Designing a minibinder against FlhC

A lone tryptophan stands out at this site on FlhC, a flagellar transcriptional regulator from Pseudomonadota. It belongs to a largely helical surface that mixes hydrophobic, polar and charged side chains. Every structure and binding effect described here comes from computation, with nothing measured at the bench.

The target sequence is: MTRPESIEREAADVCLAAELIRLGARMQLLEAETSLSRERLLKLYKEIRHASPPKGMLPFSTDWFMTWQPNVHASLFMNLHRRVRQSGAAEGVHALIAAYHLYLDQIDAIGTDPVLSITRAWTLLRFFEAELVQLTPCSCCGGEFLTHAYEPAKTFVCGICHMPSRAGSSRTSAKTAISRGQKRLSAQPA

The starting binder, 64 residues long, is: NEEKEAEEFKAKVDEVREEILNTDITLEEVKEITRELAKEAKKLKSPYYLFLLAFAYNAKAARQ

The binder's third helix makes most of the contacts, including one with that tryptophan, Trp68, and its second helix lies alongside. Each variant is built on the working design, the best so far, and compared with it. Mutations are always in the binder.

Phe51→Asn scores far below the starting design. On the third helix, the phenylalanine nestles among FlhC's Val72, His73, Leu76, Ile107 and Ile110. With asparagine there is no reliable binding pose, probably because a small amide cannot fill this mostly hydrophobic pocket.

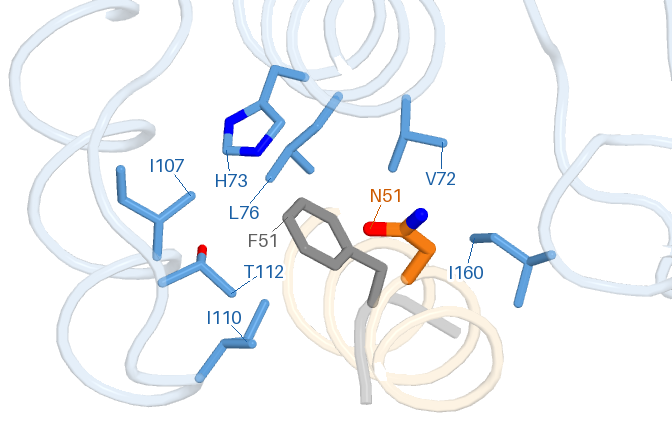
Phe51→Asn overlaid on the earlier pose, with the old side chain gray, the new one orange, and target residues including Val72, Leu76 and Ile107 blue. Each close-up shows one of several predicted models, with close polar atoms joined by dashes; the text counts only contacts that most of the models share.

Phe51→Asp is expected to hurt severely too. The ring is again gone, and the binder cannot be placed with confidence. Burying a carboxylate means stripping away its water, a cost this pocket is unlikely to repay.

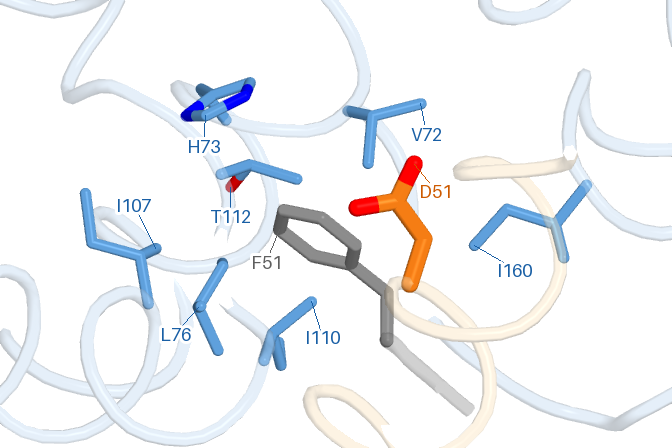
Phe51→Asp overlaid on the earlier pose, with FlhC's His73, Leu76 and Ile110.

Leu27→Ser + Pro47→Asn + Tyr48→Val + Ala54→Thr scores far lower, with no dependable pose. Tyr48 had rested against FlhC's Trp68, Val72 and Thr112 and hydrogen-bonded to Gln69 and His73. Ala54 met the target's Leu76, while the other two hardly made contact. Losing the tyrosine is a plausible cause, though it is not isolated.

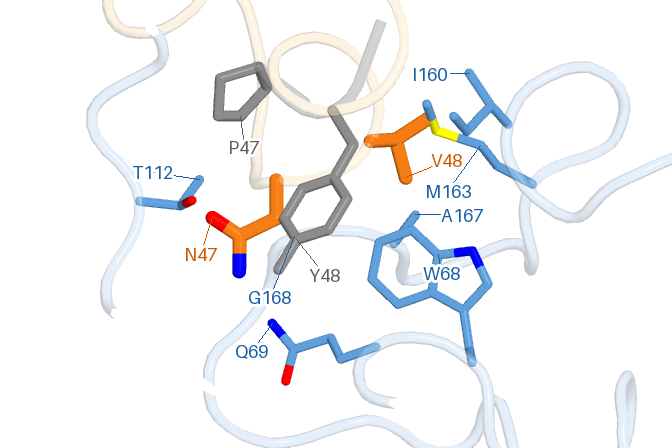
Tyr48→Val and Pro47→Asn overlaid on the earlier pose, with FlhC's Trp68, Gln69 and Thr112.

Leu50→Trp + Phe51→Asn + Phe55→Val + Asn58→Phe is expected to hurt greatly. It rewrites much of the third helix's contact face and leaves the pose uncertain. Since Asn51 is so damaging alone, we learn little about its companions.

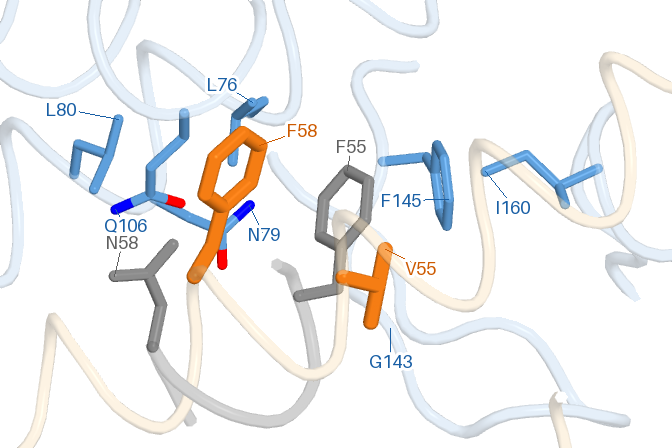
Phe55→Val and Asn58→Phe overlaid on the earlier pose, with FlhC's Leu76, Leu80 and Phe145.

Arg17→Val + Ala62→Gly scores about level with the working design and is not kept. On the first helix, Arg17 only grazes FlhC's Cys141, and valine makes no lasting contact. Position 62 brushes the target's Arg83 either way, so little seems to be at stake.

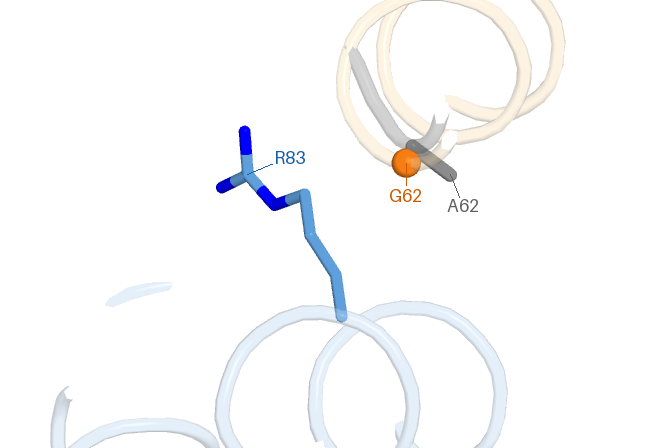
Ala62→Gly with FlhC's Arg83.

Ala38→Leu is expected to make little difference. On the second helix, leucine turns a glancing contact with FlhC's Ile110 into real packing, but the binder's Ala54 loses its contact with the target's Leu76. The two may cancel, and alanine stays.

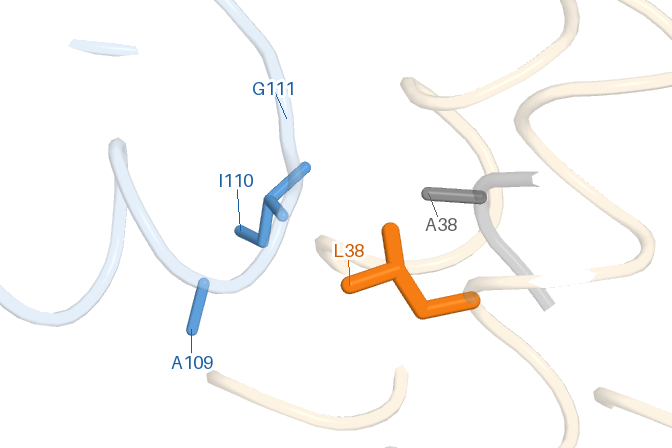
Ala38→Leu with FlhC's Ala109, Ile110 and Gly111.

Lys31→Arg + Arg35→Phe + Tyr49→Val + Phe51→Trp scores far below the working design. Besides the pocket ring, it replaces the lysine salt-bridged to FlhC's Asp105 and residues lying against its Ala109 and Met163. Without a trustworthy pose, the contacts cannot say which change is responsible.

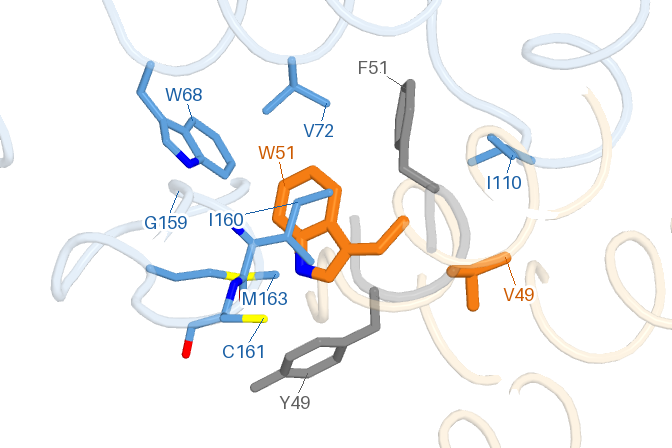
Phe51→Trp and Tyr49→Val overlaid on the earlier pose, with FlhC's Val72, Ile110 and Met163.

Leu27→His + Thr34→Tyr + Phe51→Val + Phe55→Val is expected to hurt badly, and no convincing pose emerges. Shrinking both central rings probably leaves hollows in the interface, although a bulky tyrosine where Thr34 met FlhC's Ala109 and Ile110 could also contribute.

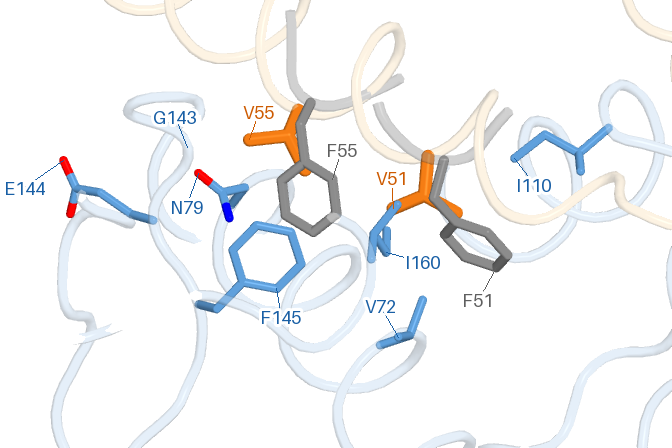
Phe55→Val and Phe51→Val with FlhC's Val72, Ile110, Phe145 and Ile160.

On its own, Phe55→Val scores far lower. One helical turn beyond Phe51, this ring lies among the target's Ser75, Leu76, Asn79, Phe145 and Ile160. Valine gives no reliable pose, which suggests that being hydrophobic is not enough: the side chain also needs reach and breadth.

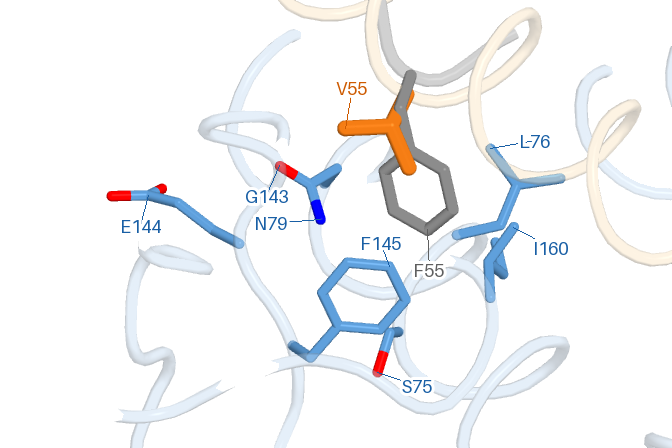
Phe55→Val overlaid on the earlier pose, with FlhC's Leu76, Phe145 and Ile160.

Thr34→Met + Arg35→Ala + Tyr48→Phe + Phe51→Trp scores roughly the same as the working design, which stays. Trp51 keeps the pocket contacts, reaches FlhC's Ile160 and hydrogen-bonds to its Thr112. Phe48 still meets the target's Trp68 and Gln69 but loses the tyrosine's hydrogen bonds, and the second helix gives up contacts, including Lys31's salt bridge. Gains may offset losses. The pocket can evidently hold tryptophan, so that residue alone may not explain its earlier variant's poor showing.

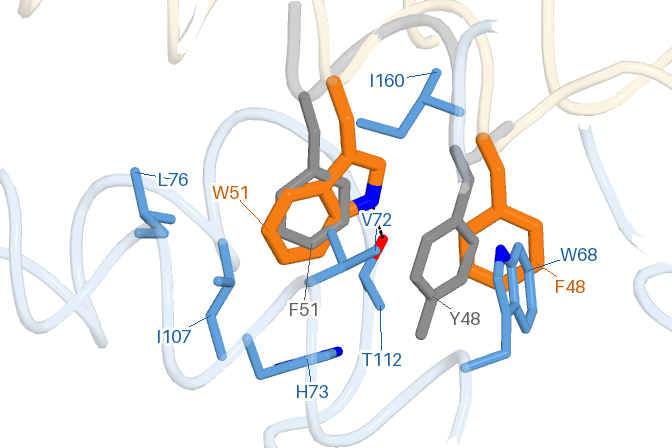
Phe51→Trp and Tyr48→Phe with FlhC's Trp68, His73, Thr112 and Ile160.

Phe55→Glu is expected to hurt sharply, leaving the binder without a clear pose. Glutamate is longer than valine, but its charge is presumably unwelcome where the ring met FlhC's Leu76, Phe145 and Ile160.

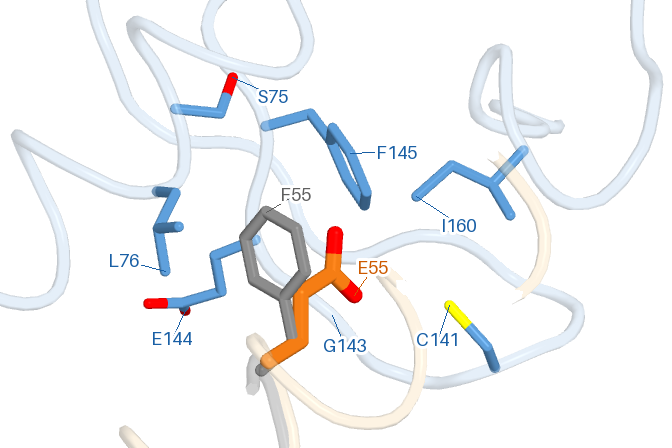
Phe55→Glu overlaid on the earlier pose, with FlhC's Leu76, Glu144 and Phe145.

Ala38→Thr + Phe51→Leu + Ala54→Ser + Ala62→Leu scores below the working design. Leu51 holds FlhC's Ile107 and Ile110 but no longer spans to Val72, His73 and Leu76. Ser54 trades packing on the target's Leu76 for a hydrogen bond to Gln106, Leu62 settles against its Arg82, Arg83 and Gln86, and Thr38 stays marginal. A partly filled pocket may outweigh the gains at the rim.

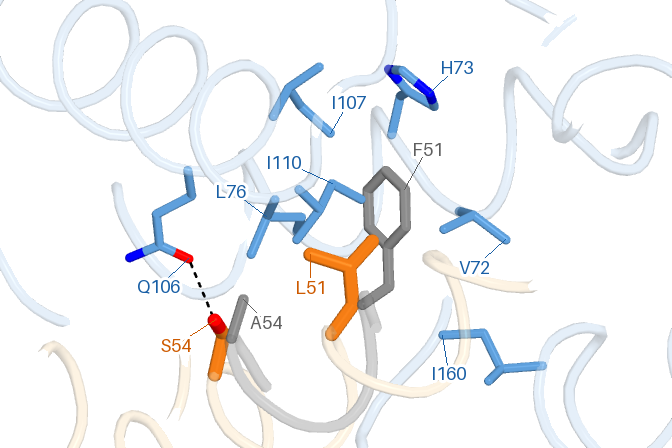
Phe51→Leu and Ala54→Ser with FlhC's Leu76, Gln106, Ile107 and Ile110.

Pro47→Asp + Tyr49→Ser + Phe55→Asn + Ala62→Glu is expected to hurt a great deal. Polar side chains replace both the ring beside FlhC's Met163 and the one beside its Phe145, and the pose becomes uncertain. Judging by the single mutations, losing Phe55 could be enough.

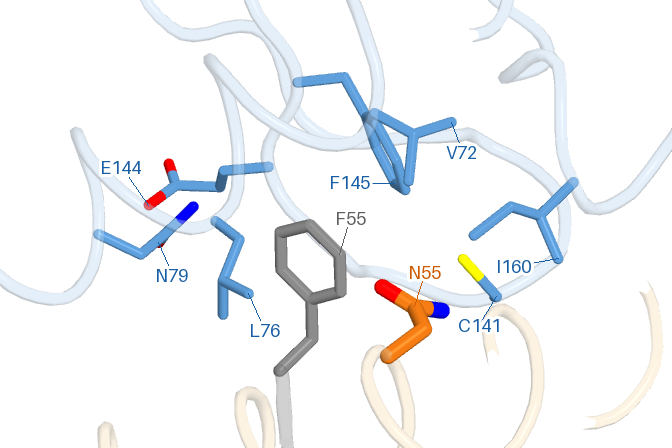
Phe55→Asn with FlhC's Leu76, Asn79, Phe145 and Ile160.

Lys12→Ile + Ala38→Arg + Tyr49→Phe + Ala61→Glu scores above the working design and replaces it. In a shifted pose, Arg38 hydrogen-bonds to the backbone of FlhC's Ala109 and lies against Gly111. Ile12 finds the target's Ala174 and Ile178, where lysine had no steady partner. Phe49 meets its Ile160 as well as Met163, and Glu61 stays against its Arg83. Some packing by Tyr48, Ala54 and Phe55 is lost, and this variant alone cannot apportion the credit.

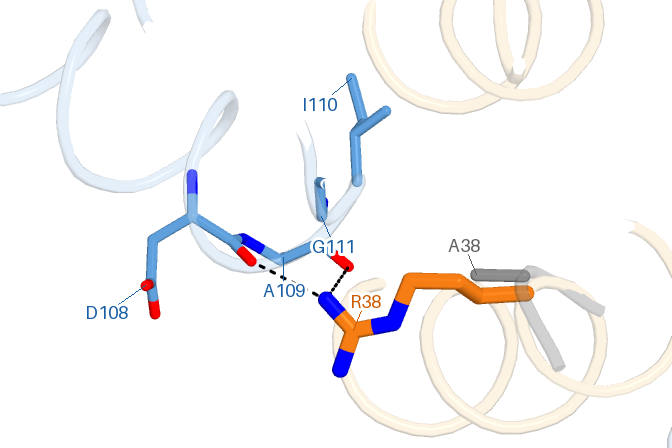
Ala38→Arg, with the old binder overlaid on the new pose, beside FlhC's Asp108, Ala109, Ile110 and Gly111.

The reversal Arg38→Ala is expected to hurt, so arginine stays. Alanine only skims FlhC's Ala109 and Ile110, the backbone hydrogen bond disappears, and the pose shifts again. This isolates a contribution from Arg38. Since leucine gave no gain in the starting design, the benefit probably lies in reaching the backbone with a hydrogen-bond donor.

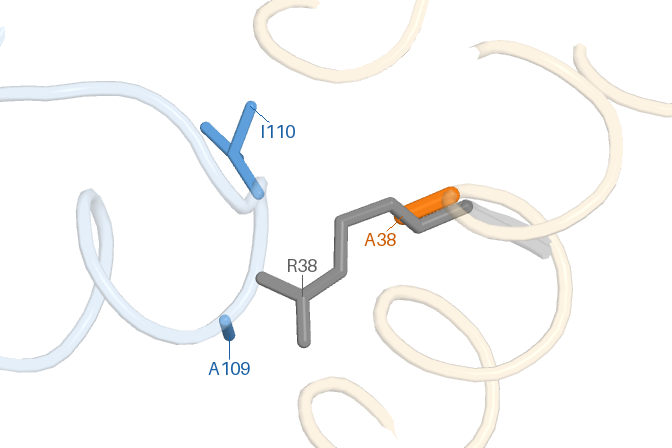
Arg38→Ala, with the old binder overlaid on the new pose, beside FlhC's Ala109 and Ile110.

Asn58→Leu scores above the working design and is carried forward. On the third helix, asparagine touched FlhC's Leu80 and hydrogen-bonded to Arg83 and Gln106, whereas leucine fits against Asn79, Leu80 and Arg83. Exposed hydrogen bonds compete with water, so nonpolar packing by a good helix former may be worth more. Elsewhere, Arg35 gains a salt bridge to the target's Asp108 as Lys31 loses its bridge to Asp105.

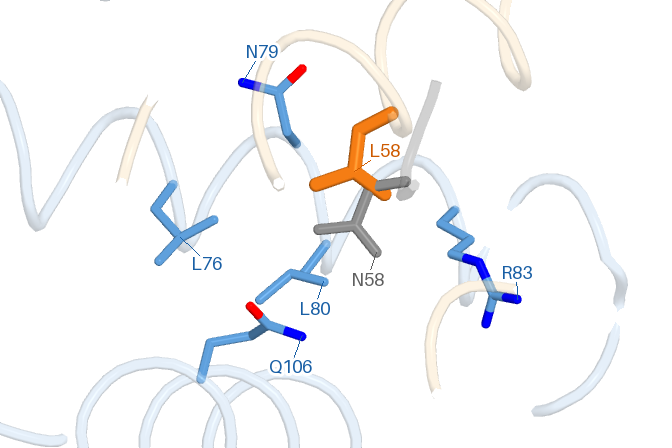
Asn58→Leu with FlhC's Asn79, Leu80, Arg83 and Gln106.

Ser46→Gln + Ala54→Pro is expected to help, and both mutations are kept. Loop position 46 merely swaps a faint contact with FlhC's Trp68 for one with Arg166. Pro54 presses against the target's Leu76, which alanine by now scarcely reached, and Phe55 regains contact with its Asn79. Proline usually strains a helix, but here its compact ring may improve the fit. Neither mutation is tested alone.

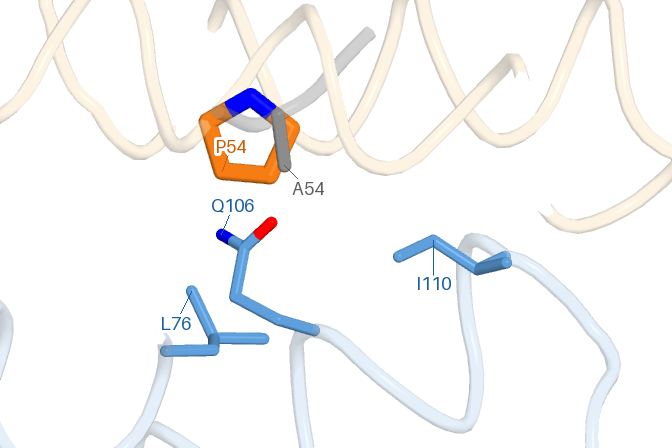
Ala54→Pro with FlhC's Leu76, Gln106 and Ile110.

This working design is the best overall, scoring far above the start with a confidently predicted interface. It carries Lys12→Ile + Ala38→Arg + Ser46→Gln + Tyr49→Phe + Ala54→Pro + Asn58→Leu + Ala61→Glu.

Its sequence is: NEEKEAEEFKAIVDEVREEILNTDITLEEVKEITRELRKEAKKLKQPYFLFLLPFAYLAKEARQ

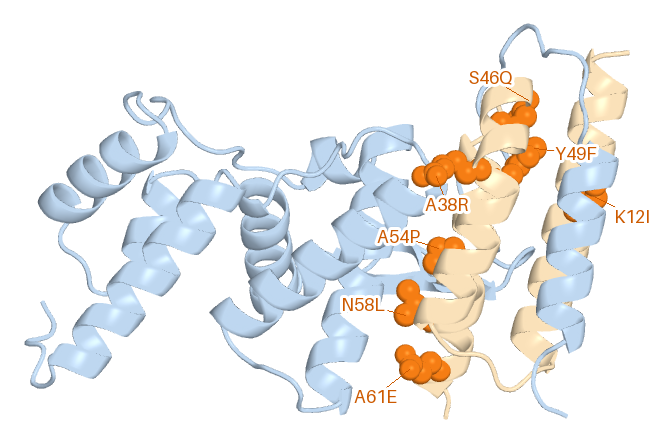
The final complex, with FlhC pale blue, the binder pale orange, and side chains that differ from the start as orange spheres.

Against FlhC, the predictions favor large aromatic rings at binder positions 51 and 55, flanking the target's Leu76. Phenylalanine suits both, and tryptophan is tolerated at 51 in one combination. An aromatic at 48 also appears useful beside the target's Trp68, with tyrosine adding hydrogen bonds.

Around that core, the predictions favor arginine at 38, reaching FlhC's backbone at Asp108 or Ala109, and leucine at 58, against its Leu80. Ile12, Gln46, Phe49, Pro54 and Glu61, which ends up salt-bridged to the target's Arg83, are supported only in combination. The changes to avoid are smaller, polar or charged side chains at 51 or 55, since every variant carrying one is predicted to bind less well.